Reading nanobody substitutions against a YopX domain

A proline, flanked by a leucine and a pair of isoleucines, marks an exposed-looking hydrophobic loop on our target, a bacterial YopX protein domain-containing protein. The binder is a nanobody of 114 residues. All structures and changes in binding here come from computation, not measurement.

Target sequence: MNSFKQWFRLINNQKPVGFLKILDDNTQLFSKDNYAWSTQKITYEKAFHWSGIVDRNNYPLFENDIIALRLTSQPNPKKQYMIIFDETLQQFFLNDLNSDERLTLFAGKLPIINKQEITFIGVSI

Starting nanobody: QVQLVETGGGLVQPGGSLRLSCTASGFTIKNKVLTWYRQAPGKQRELVAVISNFGGLTNYTDSVRGRFTISRDNTKNMVYLQMNSLKPEDTAVYYCNVYNSDSWGQGTQVTVSS

Structure prediction before any mutation:
């Protein structure tokens, strides 16, 4: 029932090791699966920000996740992007894996992609 | 001089369709995130549709998803909103914009009433 202000995928030794939520009261909760949460800490070297979006299965997507998009109105197969967090701008982008194009992920509260079109592929570490 | 001119609004019965157009002048829409907003009387302006700066990606608020379609024509410097299955709650002044721009047109009135 607690709202949170930050959510991360945790990386240690170049592997995903779990997740962290920071609640509005600064309580830190850790999980290996995003379902079972506790205050027992998970050791990590890096934390990848939650992007603010979920995939077609309602699983959260994080910084450095690779996704495939399938546009229902287009004949082409899936395109792949990496979710990027720019620390200076405090904004998320999609980097097209096959070009230099960087797409703004959000217009205000509305992401530029519909979750129904998003398939999670993996995490770039 | 940067301008955005919205056209295509009107009075339509519930279940009807309208196509809104937005002509940009004084700048190119190419490589910009384009949006449609609406403002009902007494309400804050709300974002309803977005089309990405690259790749033609689109998204919508839940209240219009499946009924509205945003599109762009970079060669004509135009943005469109196809509005189908219109409902009374869609009644508003509609505005196009470039995301993060302070420059607004006059908008175009859409009224959905029996």
């Amino acid at each position: 029932m607690n709202s949170f202000k930050q959510w991360f995928r945790l990386i240690n030794n170049q592997k995903p090791v779990g997740f962290l939520k920071i609640l509005d009261d600064n309580t830190q909760l850790f999980s290996k699966d995003n379902y079972a949460w506790s205050t027992q800490k998970i050791t990590y070297e890096k934390a990848f920000h939650w992007s603010g979006i979920v995939d077609r299965n309602n699983y959260p997507l994080f910084e450095n996740d690779i996704i495939a998009l399938r546009l229902t109105s287009q004949p082409n197969p899936k395109k792949q992007y990496m979710i990027i967090f720019d620390e200076t701008l405090q904004q998320f982008f999609l980097n097209d894996l096959n070009s230099d194009e960087r797409l703004t992920l959000f217009a205000g509260k509305l992401p530029i992609i519909n979750k129904q079109e998003i398939t999670f592929i993996g995490v770039s570490i | 001089q940067v301008q955005l001119v919205e056209t295509g609004g009107g009075l339509v019965q519930p279940g009807g369709s309208l196509r809104l157009s937005c002509t940009a002048s004084g700048f190119t829409i190419k490589n910009k995130v384009l949006t449609w907003y609406r403002q009902a009387p007494g309400k804050q302006r709300e974002l309803v549709a977005v089309i990405s700066n690259f790749g033609g990606l689109t998204n919508y608020t839940d209240s219009v998803r499946g009924r509205f379609t945003i599109s762009r024509d970079n060669t004509k410097n135009m943005v469109y909103l196809q509005m189908n299955s219109l409902k009374p709650e869609d009644t508003a002044v509609y505005y196009c914009n470039v995301y993060n721009s302070d420059s607004w047109g006059q908008g175009t009135q859409v009224t959905v009433s029996s």

Numbering runs sequentially along each chain, without an antibody scheme. The nanobody starts out binding mostly through CDR2, helped by its framework Leu47 and CDR3 Tyr99. Every substitution is in the binder, in CDR2 unless noted, and each design is built on and compared with the best design so far.

The first design combines p.Asn53Tyr and p.Phe54Ile. Asn53 hydrogen-bonds to the backbone of target Arg102 and Thr104, while Phe54 rests against target Glu101 and Leu103. Binding is predicted to be impaired. Tyr53 keeps the Arg102 bond and meets Leu103, and Ile54 touches target Tyr81 and Leu103. The Thr104 bond disappears and binder Ser52 and Leu57 lose packing, which may outweigh the gains.

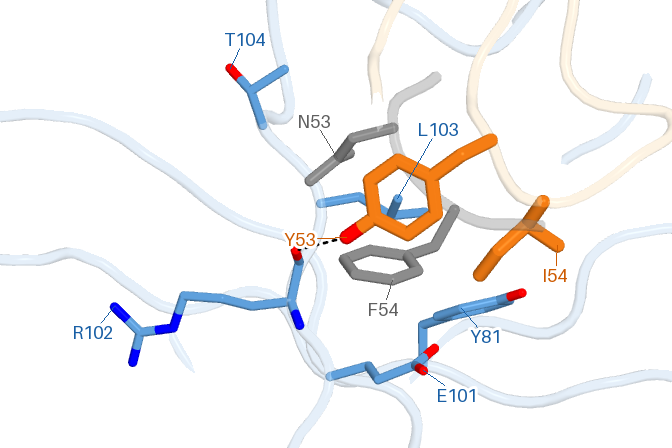
Substitutions p.Asn53Tyr and p.Phe54Ile near target Tyr81 and Glu101 to Thr104, with old side chains gray, new ones orange and target residues blue. In every panel, a dashed line is a polar contact in that particular model; the text goes by what most predictions agree on, which may be fewer bonds.

Next comes p.Val50Phe, at a valine nestled against target Ala107, Leu110 and Ile112. The modelled binder is likely much looser, and no reliable pose emerges. The patch is hydrophobic, but an aromatic ring is probably too bulky for it.

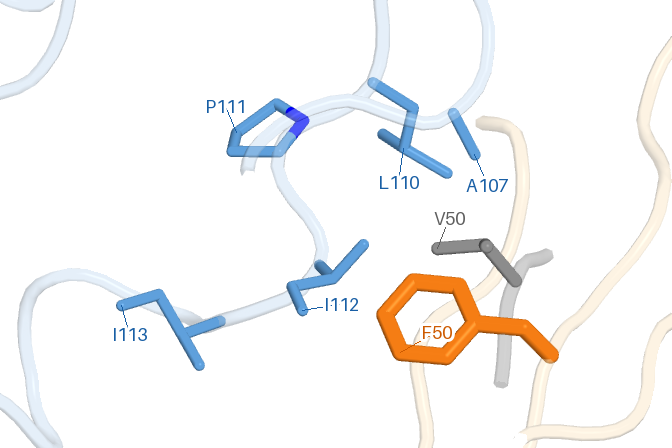
Substitution p.Val50Phe beside target Ala107, Leu110 and Ile112.

Now p.Asn53Tyr is paired with p.Asn59Thr. Asn53 has its backbone bonds as before; Asn59 bonds to the backbone of target Pro111 and Ile113 and lies against Ile112 to Asn114. Calculations indicate that the pair strongly disfavors complex formation. The placement becomes uncertain, perhaps because both backbone anchors are disturbed at once.

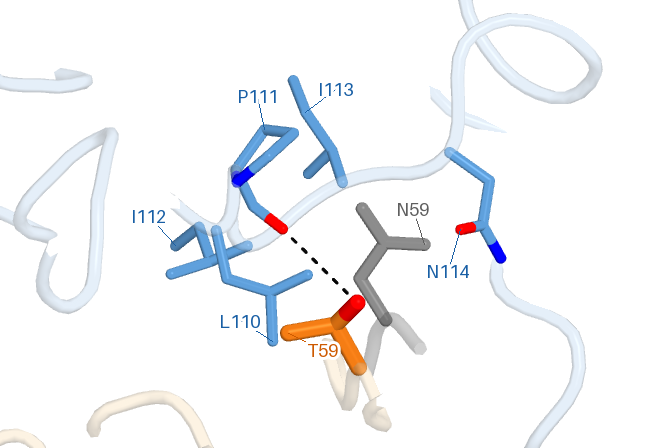
Substitution p.Asn59Thr beside target Leu110 to Asn114.

Taken alone, p.Phe54Ile removes the ring lying on target Glu101 and Leu103. It appears highly detrimental to predicted binding, leaving no trustworthy pose. The starting arrangement may need the ring's reach, and the milder loss in the first design suggests that Tyr53 partly compensates.

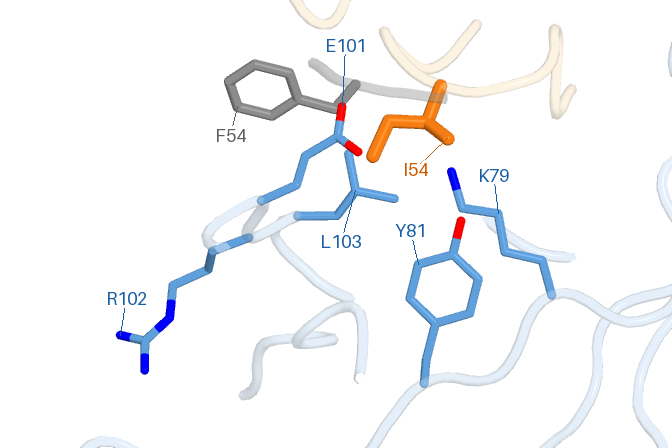
Substitution p.Phe54Ile near target Tyr81, Glu101 and Leu103.

With p.Thr58Gly, the binder drops a side chain that only grazes target Ile112 to Asn114. Predicted binding improves, and this becomes the best design so far. The pose shifts, and the Gly58 backbone bonds to target Asn114. Binder Asn53 gives up its backbone bonds, but Phe54 now sits among target Leu69, Leu71, Tyr81, Leu103 and Ile113, and binder Leu57 moves to target Asn114 and Glu117. Glycine's small size and flexibility plausibly let the loop settle differently.

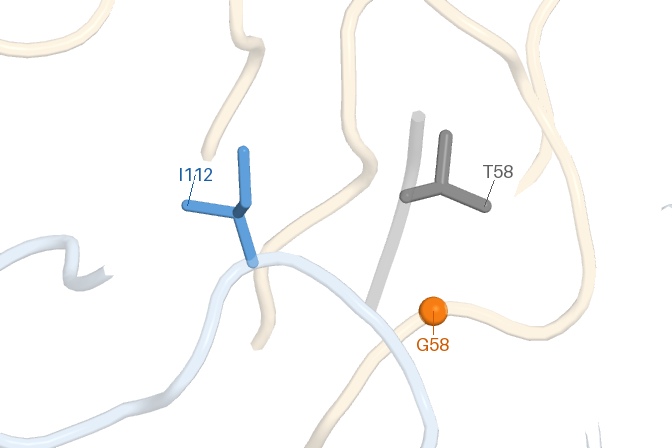
Substitution p.Thr58Gly beside target Ile112.

On that background come p.Val50Pro, p.Leu57Phe and p.Gly58Asp. Val50 covers the patch around target Leu110, Leu57 touches target Asn114 and Glu117, and Gly58 bonds to that Asn114. The computed outcome is a much looser binder with no dependable pose. Proline could distort the backbone, or either larger side chain could crowd the interface; their effects cannot be separated.

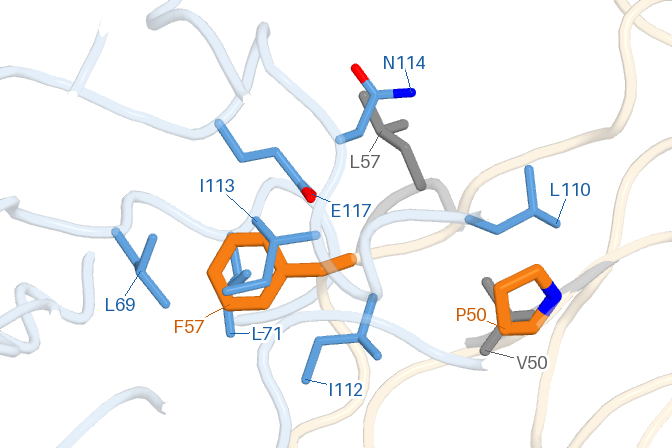
Substitutions p.Leu57Phe and p.Val50Pro overlaid on the earlier pose, near target Leu110, Ile112, Asn114 and Glu117.

Another design brings p.Gly55Ser, p.Leu57Asp and p.Asn59Asp. Gly55 brushes target Ser73, Leu57 lies against target Glu117, and Asn59 bonds to the target backbone at Pro111 and Ile113. In the calculations these heavily disfavor the complex, which finds no convincing arrangement. Asp57 might repel Glu117, and Asp59 cannot donate a side-chain hydrogen bond to a backbone carbonyl.

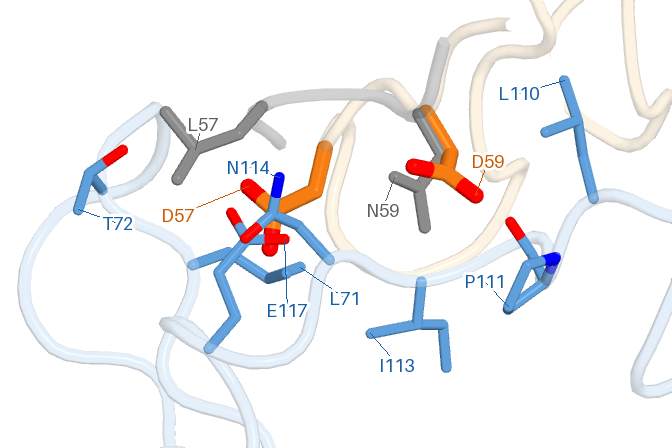
Substitutions p.Asn59Asp and p.Leu57Asp overlaid on the earlier pose, near target Pro111, Ile113 and Glu117.

Then we have p.Phe54Leu with p.Gly56Asp. Phe54 occupies the hydrophobic cluster around target Tyr81, while Gly56 hardly meets target Leu71, Ser73 and Glu117. The pair appears beneficial to modelled binding and is carried forward. Leu54 retains most of the cluster. Asp56 leans on Leu71, bonds to Ser73 and uses its backbone to bond to Glu117, despite their like charges. Binder Ser52 and Asn59 also gain bonds, to target Ile112 and Asn114 respectively. This polar network may explain the gain, though neither substitution is tested alone.

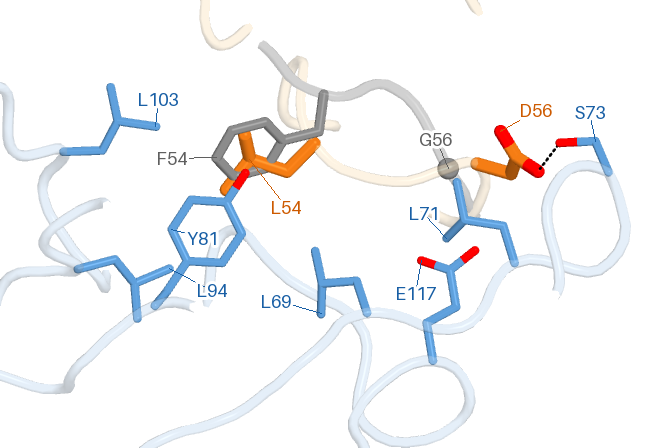
Substitutions p.Phe54Leu and p.Gly56Asp among target Leu69, Leu71, Ser73, Tyr81, Leu103 and Glu117.

The reversion p.Gly58Thr replaces the glycine whose backbone bonds to target Asn114. Predicted binding is badly impaired. The pose moves, Thr58 makes only glancing contact, and binder Ser52 lets go of target Ile112. A new salt bridge from binder Asp56 to target Lys79 does not make up for it, supporting the idea that this position needs room.

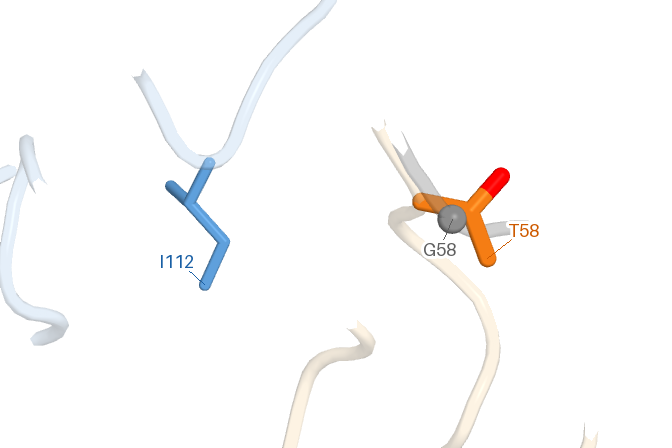
Substitution p.Gly58Thr beside target Ile112, with the old binder overlaid on the new pose.

Consider p.Ile51Asp with p.Leu54Tyr. Ile51 skims target Ile112, and Leu54 sits against target Leu69, Tyr81, Leu103 and Ile113. The model points to a looser binder. Asp51 makes no lasting contact, while Tyr54 reaches target Leu94 but leaves Leu69 and Ile113. Either a poorer fit in the cluster or a charge unsettling the binder's own fold could be responsible.

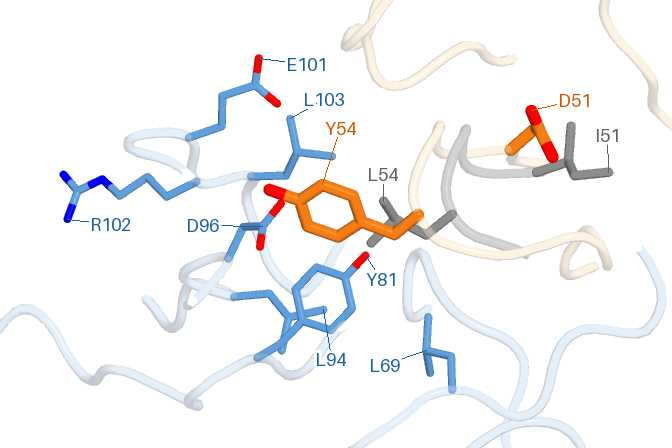
Substitutions p.Leu54Tyr and p.Ile51Asp, with target Leu69, Tyr81, Leu94 and Leu103.

In p.Leu54Gly plus p.Asn59Asp, the residues replaced are that same cluster leucine and the asparagine bonded to target Pro111, Ile113 and Asn114. Calculations indicate that complex formation is strongly disfavored, with no credible pose. Losing a hydrophobic anchor and a hydrogen-bond donor together is a likely cause.

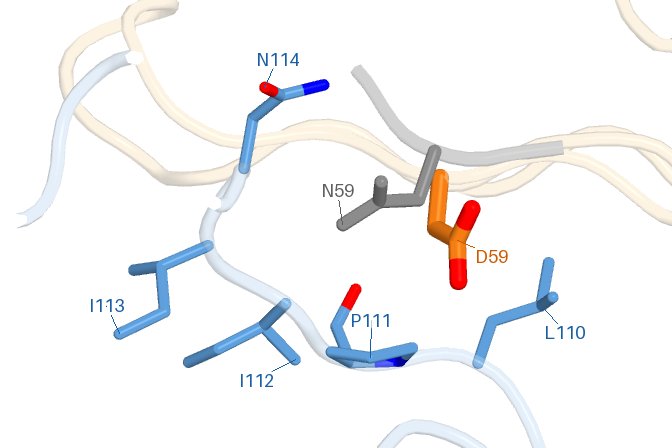
Substitution p.Asn59Asp overlaid on the earlier pose, beside target Leu110 to Asn114.

By itself, p.Leu54Ala trims the side chain touching target Leu69, Tyr81, Leu103 and Ile113. This appears very harmful to predicted binding. Ala54 has no stable contact, and binder Ser52 and Asp56 lose their bonds to target Ile112 and Ser73 respectively. A methyl group is presumably too short to hold the loop in the cluster.

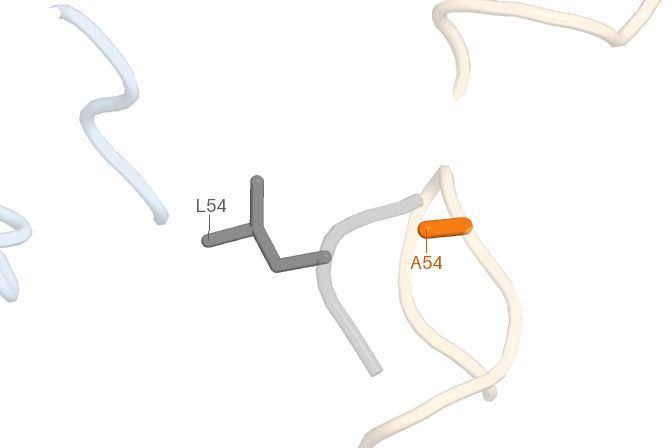
Substitution p.Leu54Ala, with the old binder overlaid on the new pose and no target residue near enough to draw.

The following design carries p.Val50Tyr, p.Asn53Ile and p.Asn59Thr. Val50 rests on target Ala107, Leu110 and Ile112, Asn53 now scarcely reaches target Leu103, and Asn59 bonds to the target's Pro111 loop. Binding is predicted to be severely impaired, and the pose is unresolved. Tyr50 is a reasonable suspect, since phenylalanine alone there has a similar effect.

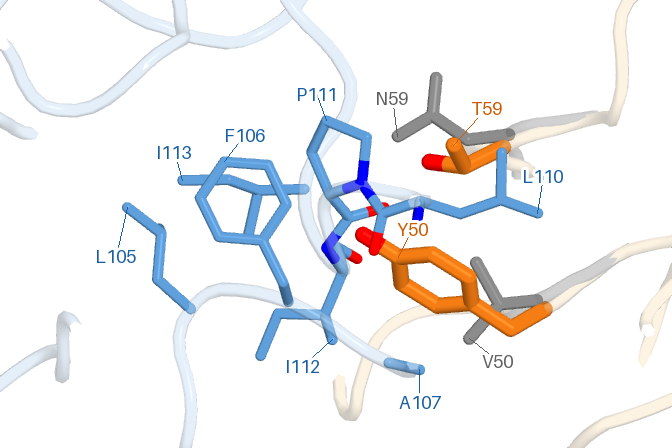
Substitutions p.Asn59Thr and p.Val50Tyr overlaid on the earlier pose, near target Ala107 and Leu110 to Ile113.

Here p.Leu54Gly joins p.Gly58Lys, changing the leucine in the target's Tyr81 cluster and the glycine bonded to target Asn114. The computed binder is likely far looser. Gly54 holds no steady contact, Lys58 merely brushes the target, and binder Asp56 loses its bonds to target Ser73 and Glu117. Both changes echo earlier single substitutions, emptying the cluster and adding bulk at 58.

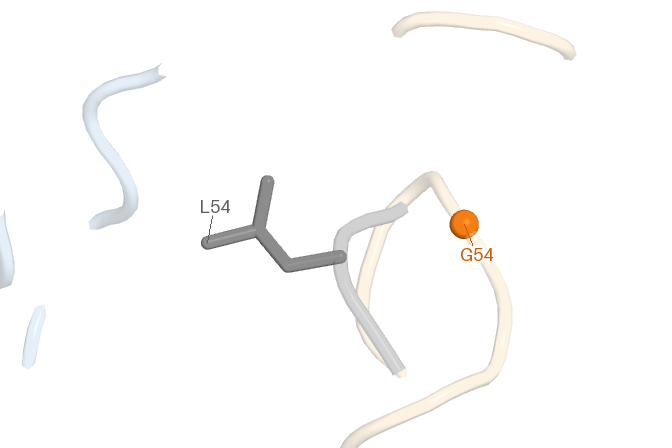
Substitution p.Leu54Gly, with the old binder overlaid on the new pose and no target residue within drawing range.

Next are p.Gly55Arg and p.Asn59Ser. Gly55 lightly touches target Leu71 and Glu117, and Asn59 bonds to target Pro111, Ile113 and Asn114. Calculations have the pair greatly disfavoring the complex, without a reliable pose. The loop may need glycine's flexibility, or serine may be too short to replace the asparagine.

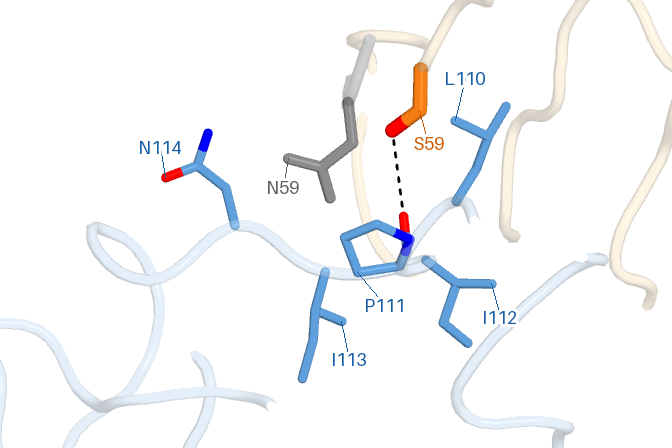
Substitution p.Asn59Ser beside target Leu110 to Asn114.

The set p.Gly55Trp, p.Leu57Thr and p.Asn59Leu alters those same positions, plus the leucine against target Asn114 and Glu117. It appears deeply detrimental to modelled binding, and no placement is trustworthy. Leu59 cannot form side-chain hydrogen bonds and Trp55 adds considerable bulk, though the cause is not isolated.

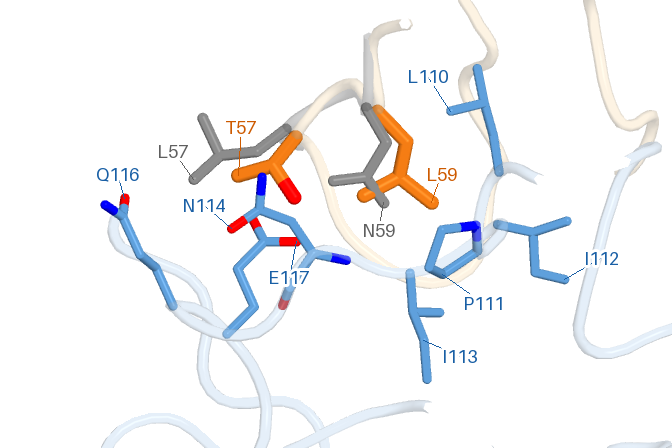
Substitutions p.Asn59Leu and p.Leu57Thr overlaid on the earlier pose, near target Pro111, Asn114 and Glu117.

Now p.Asn53Tyr, p.Leu54Ile and p.Asn59Thr come together. Asn53 just grazes target Leu103, Leu54 fills the cluster, and Asn59 bonds to the target's Pro111 loop. Predicted binding is improved, making this the best design so far. Tyr53 bonds to target Glu101 and lies against it and Leu103. Ile54 keeps the leucine's partners, and Thr59 keeps the Pro111 backbone bond while packing against target Asn114. All three residues appeared in unfavorable designs on the starting background. The shifted pose probably matters, since Asn53 no longer has backbone bonds to lose, but no one substitution can take the credit.

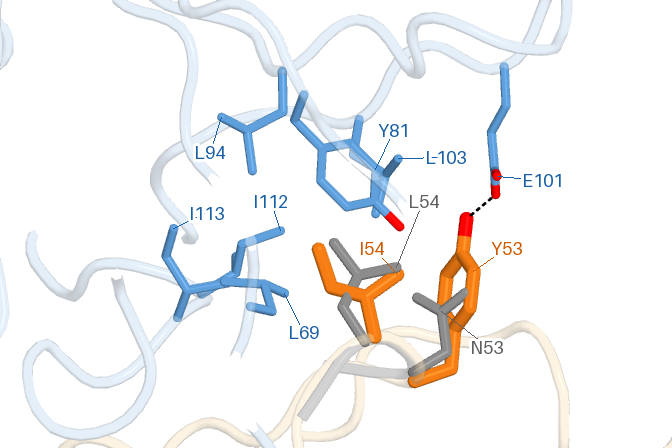
Substitutions p.Leu54Ile and p.Asn53Tyr among target Leu69, Tyr81, Glu101, Leu103 and Ile113.

From there, p.Val50Glu is combined with p.Asp56Tyr. Val50 sits on the patch around target Leu110, and Asp56 bonds to target Thr72, Ser73 and Glu117. The prediction is a much looser binder with no settled pose. A charge on a hydrophobic patch and the loss of aspartate's bonding network could each explain it.

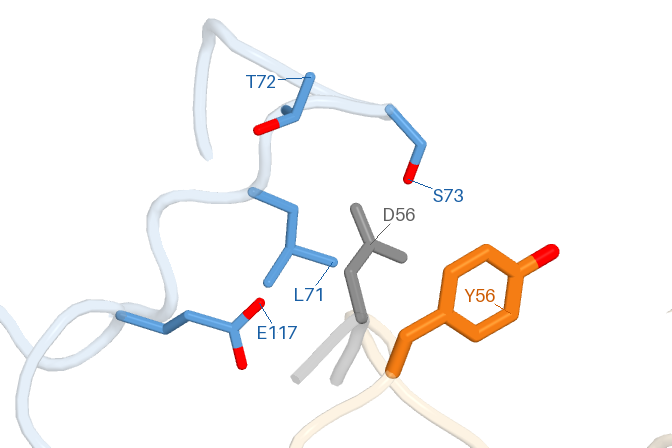
Substitution p.Asp56Tyr overlaid on the earlier pose, near target Leu71, Thr72, Ser73 and Glu117.

Another design has p.Tyr53His, p.Ile54Ser and, in CDR3, p.Tyr99Ser. Tyr53 touches target Glu101 and Leu103, Ile54 occupies the cluster, and Tyr99 lies on target Thr104 and Ala107 while bonding to the Gly108 backbone. Calculations indicate a sharply disfavored complex whose pose is unclear. All three replacements are smaller and more polar, so lost packing is the likely reason.

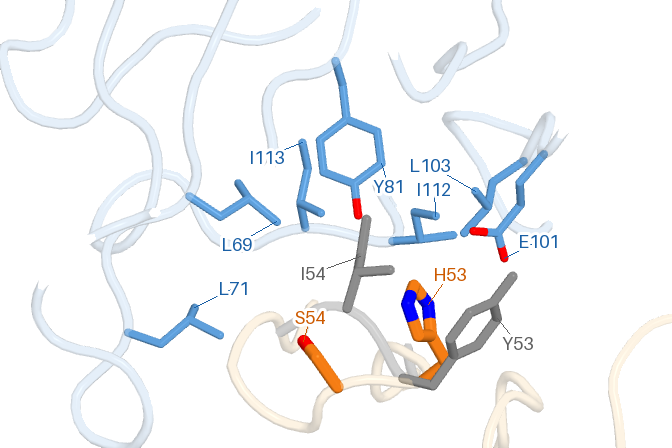
Substitutions p.Ile54Ser and p.Tyr53His overlaid on the earlier pose, near target Leu69, Tyr81, Glu101 and Leu103.

The best design overall carries p.Asn53Tyr, p.Phe54Ile, p.Gly56Asp, p.Thr58Gly and p.Asn59Thr relative to the start. It is predicted to bind far better, with a confidently modelled interface.

Final nanobody: QVQLVETGGGLVQPGGSLRLSCTASGFTIKNKVLTWYRQAPGKQRELVAVISYIGDLGTYTDSVRGRFTISRDNTKNMVYLQMNSLKPEDTAVYYCNVYNSDSWGQGTQVTVSS

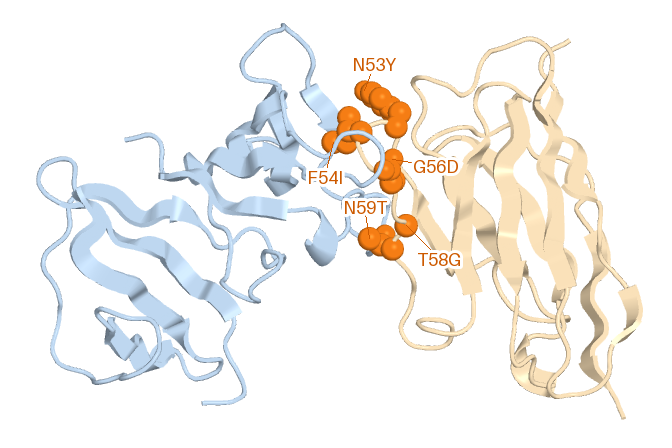
The whole final complex, with the target pale blue, the binder pale orange and side chains that differ from the start as orange spheres.

For this target, the predictions favor a CDR2 that covers two hydrophobic areas. Binder position 54 needs a substantial nonpolar side chain, leucine or isoleucine in the final pose, against target Leu69, Tyr81, Leu103 and Ile113. Position 50 suits a compact valine on target Ala107, Leu110 and Ile112. Glycine at 58 seems to let the loop seat itself and bond to target Asn114.

Around these anchors, the favored binder has Ser52 bonded to the target's Ile112 backbone, Tyr53 at target Glu101, Asp56 at target Thr72 and Ser73, Leu57 by target Glu117, and Tyr99 at target Gly108. Position 59 does best with a donor to the target's Pro111 backbone, asparagine or threonine depending on its neighbors.

The predictions argue against rings at 50, tiny residues at 54 and added bulk at 58. They also discourage aspartate at 59 and replacing binder Gly55 or Leu57, though that evidence comes only from combined substitutions.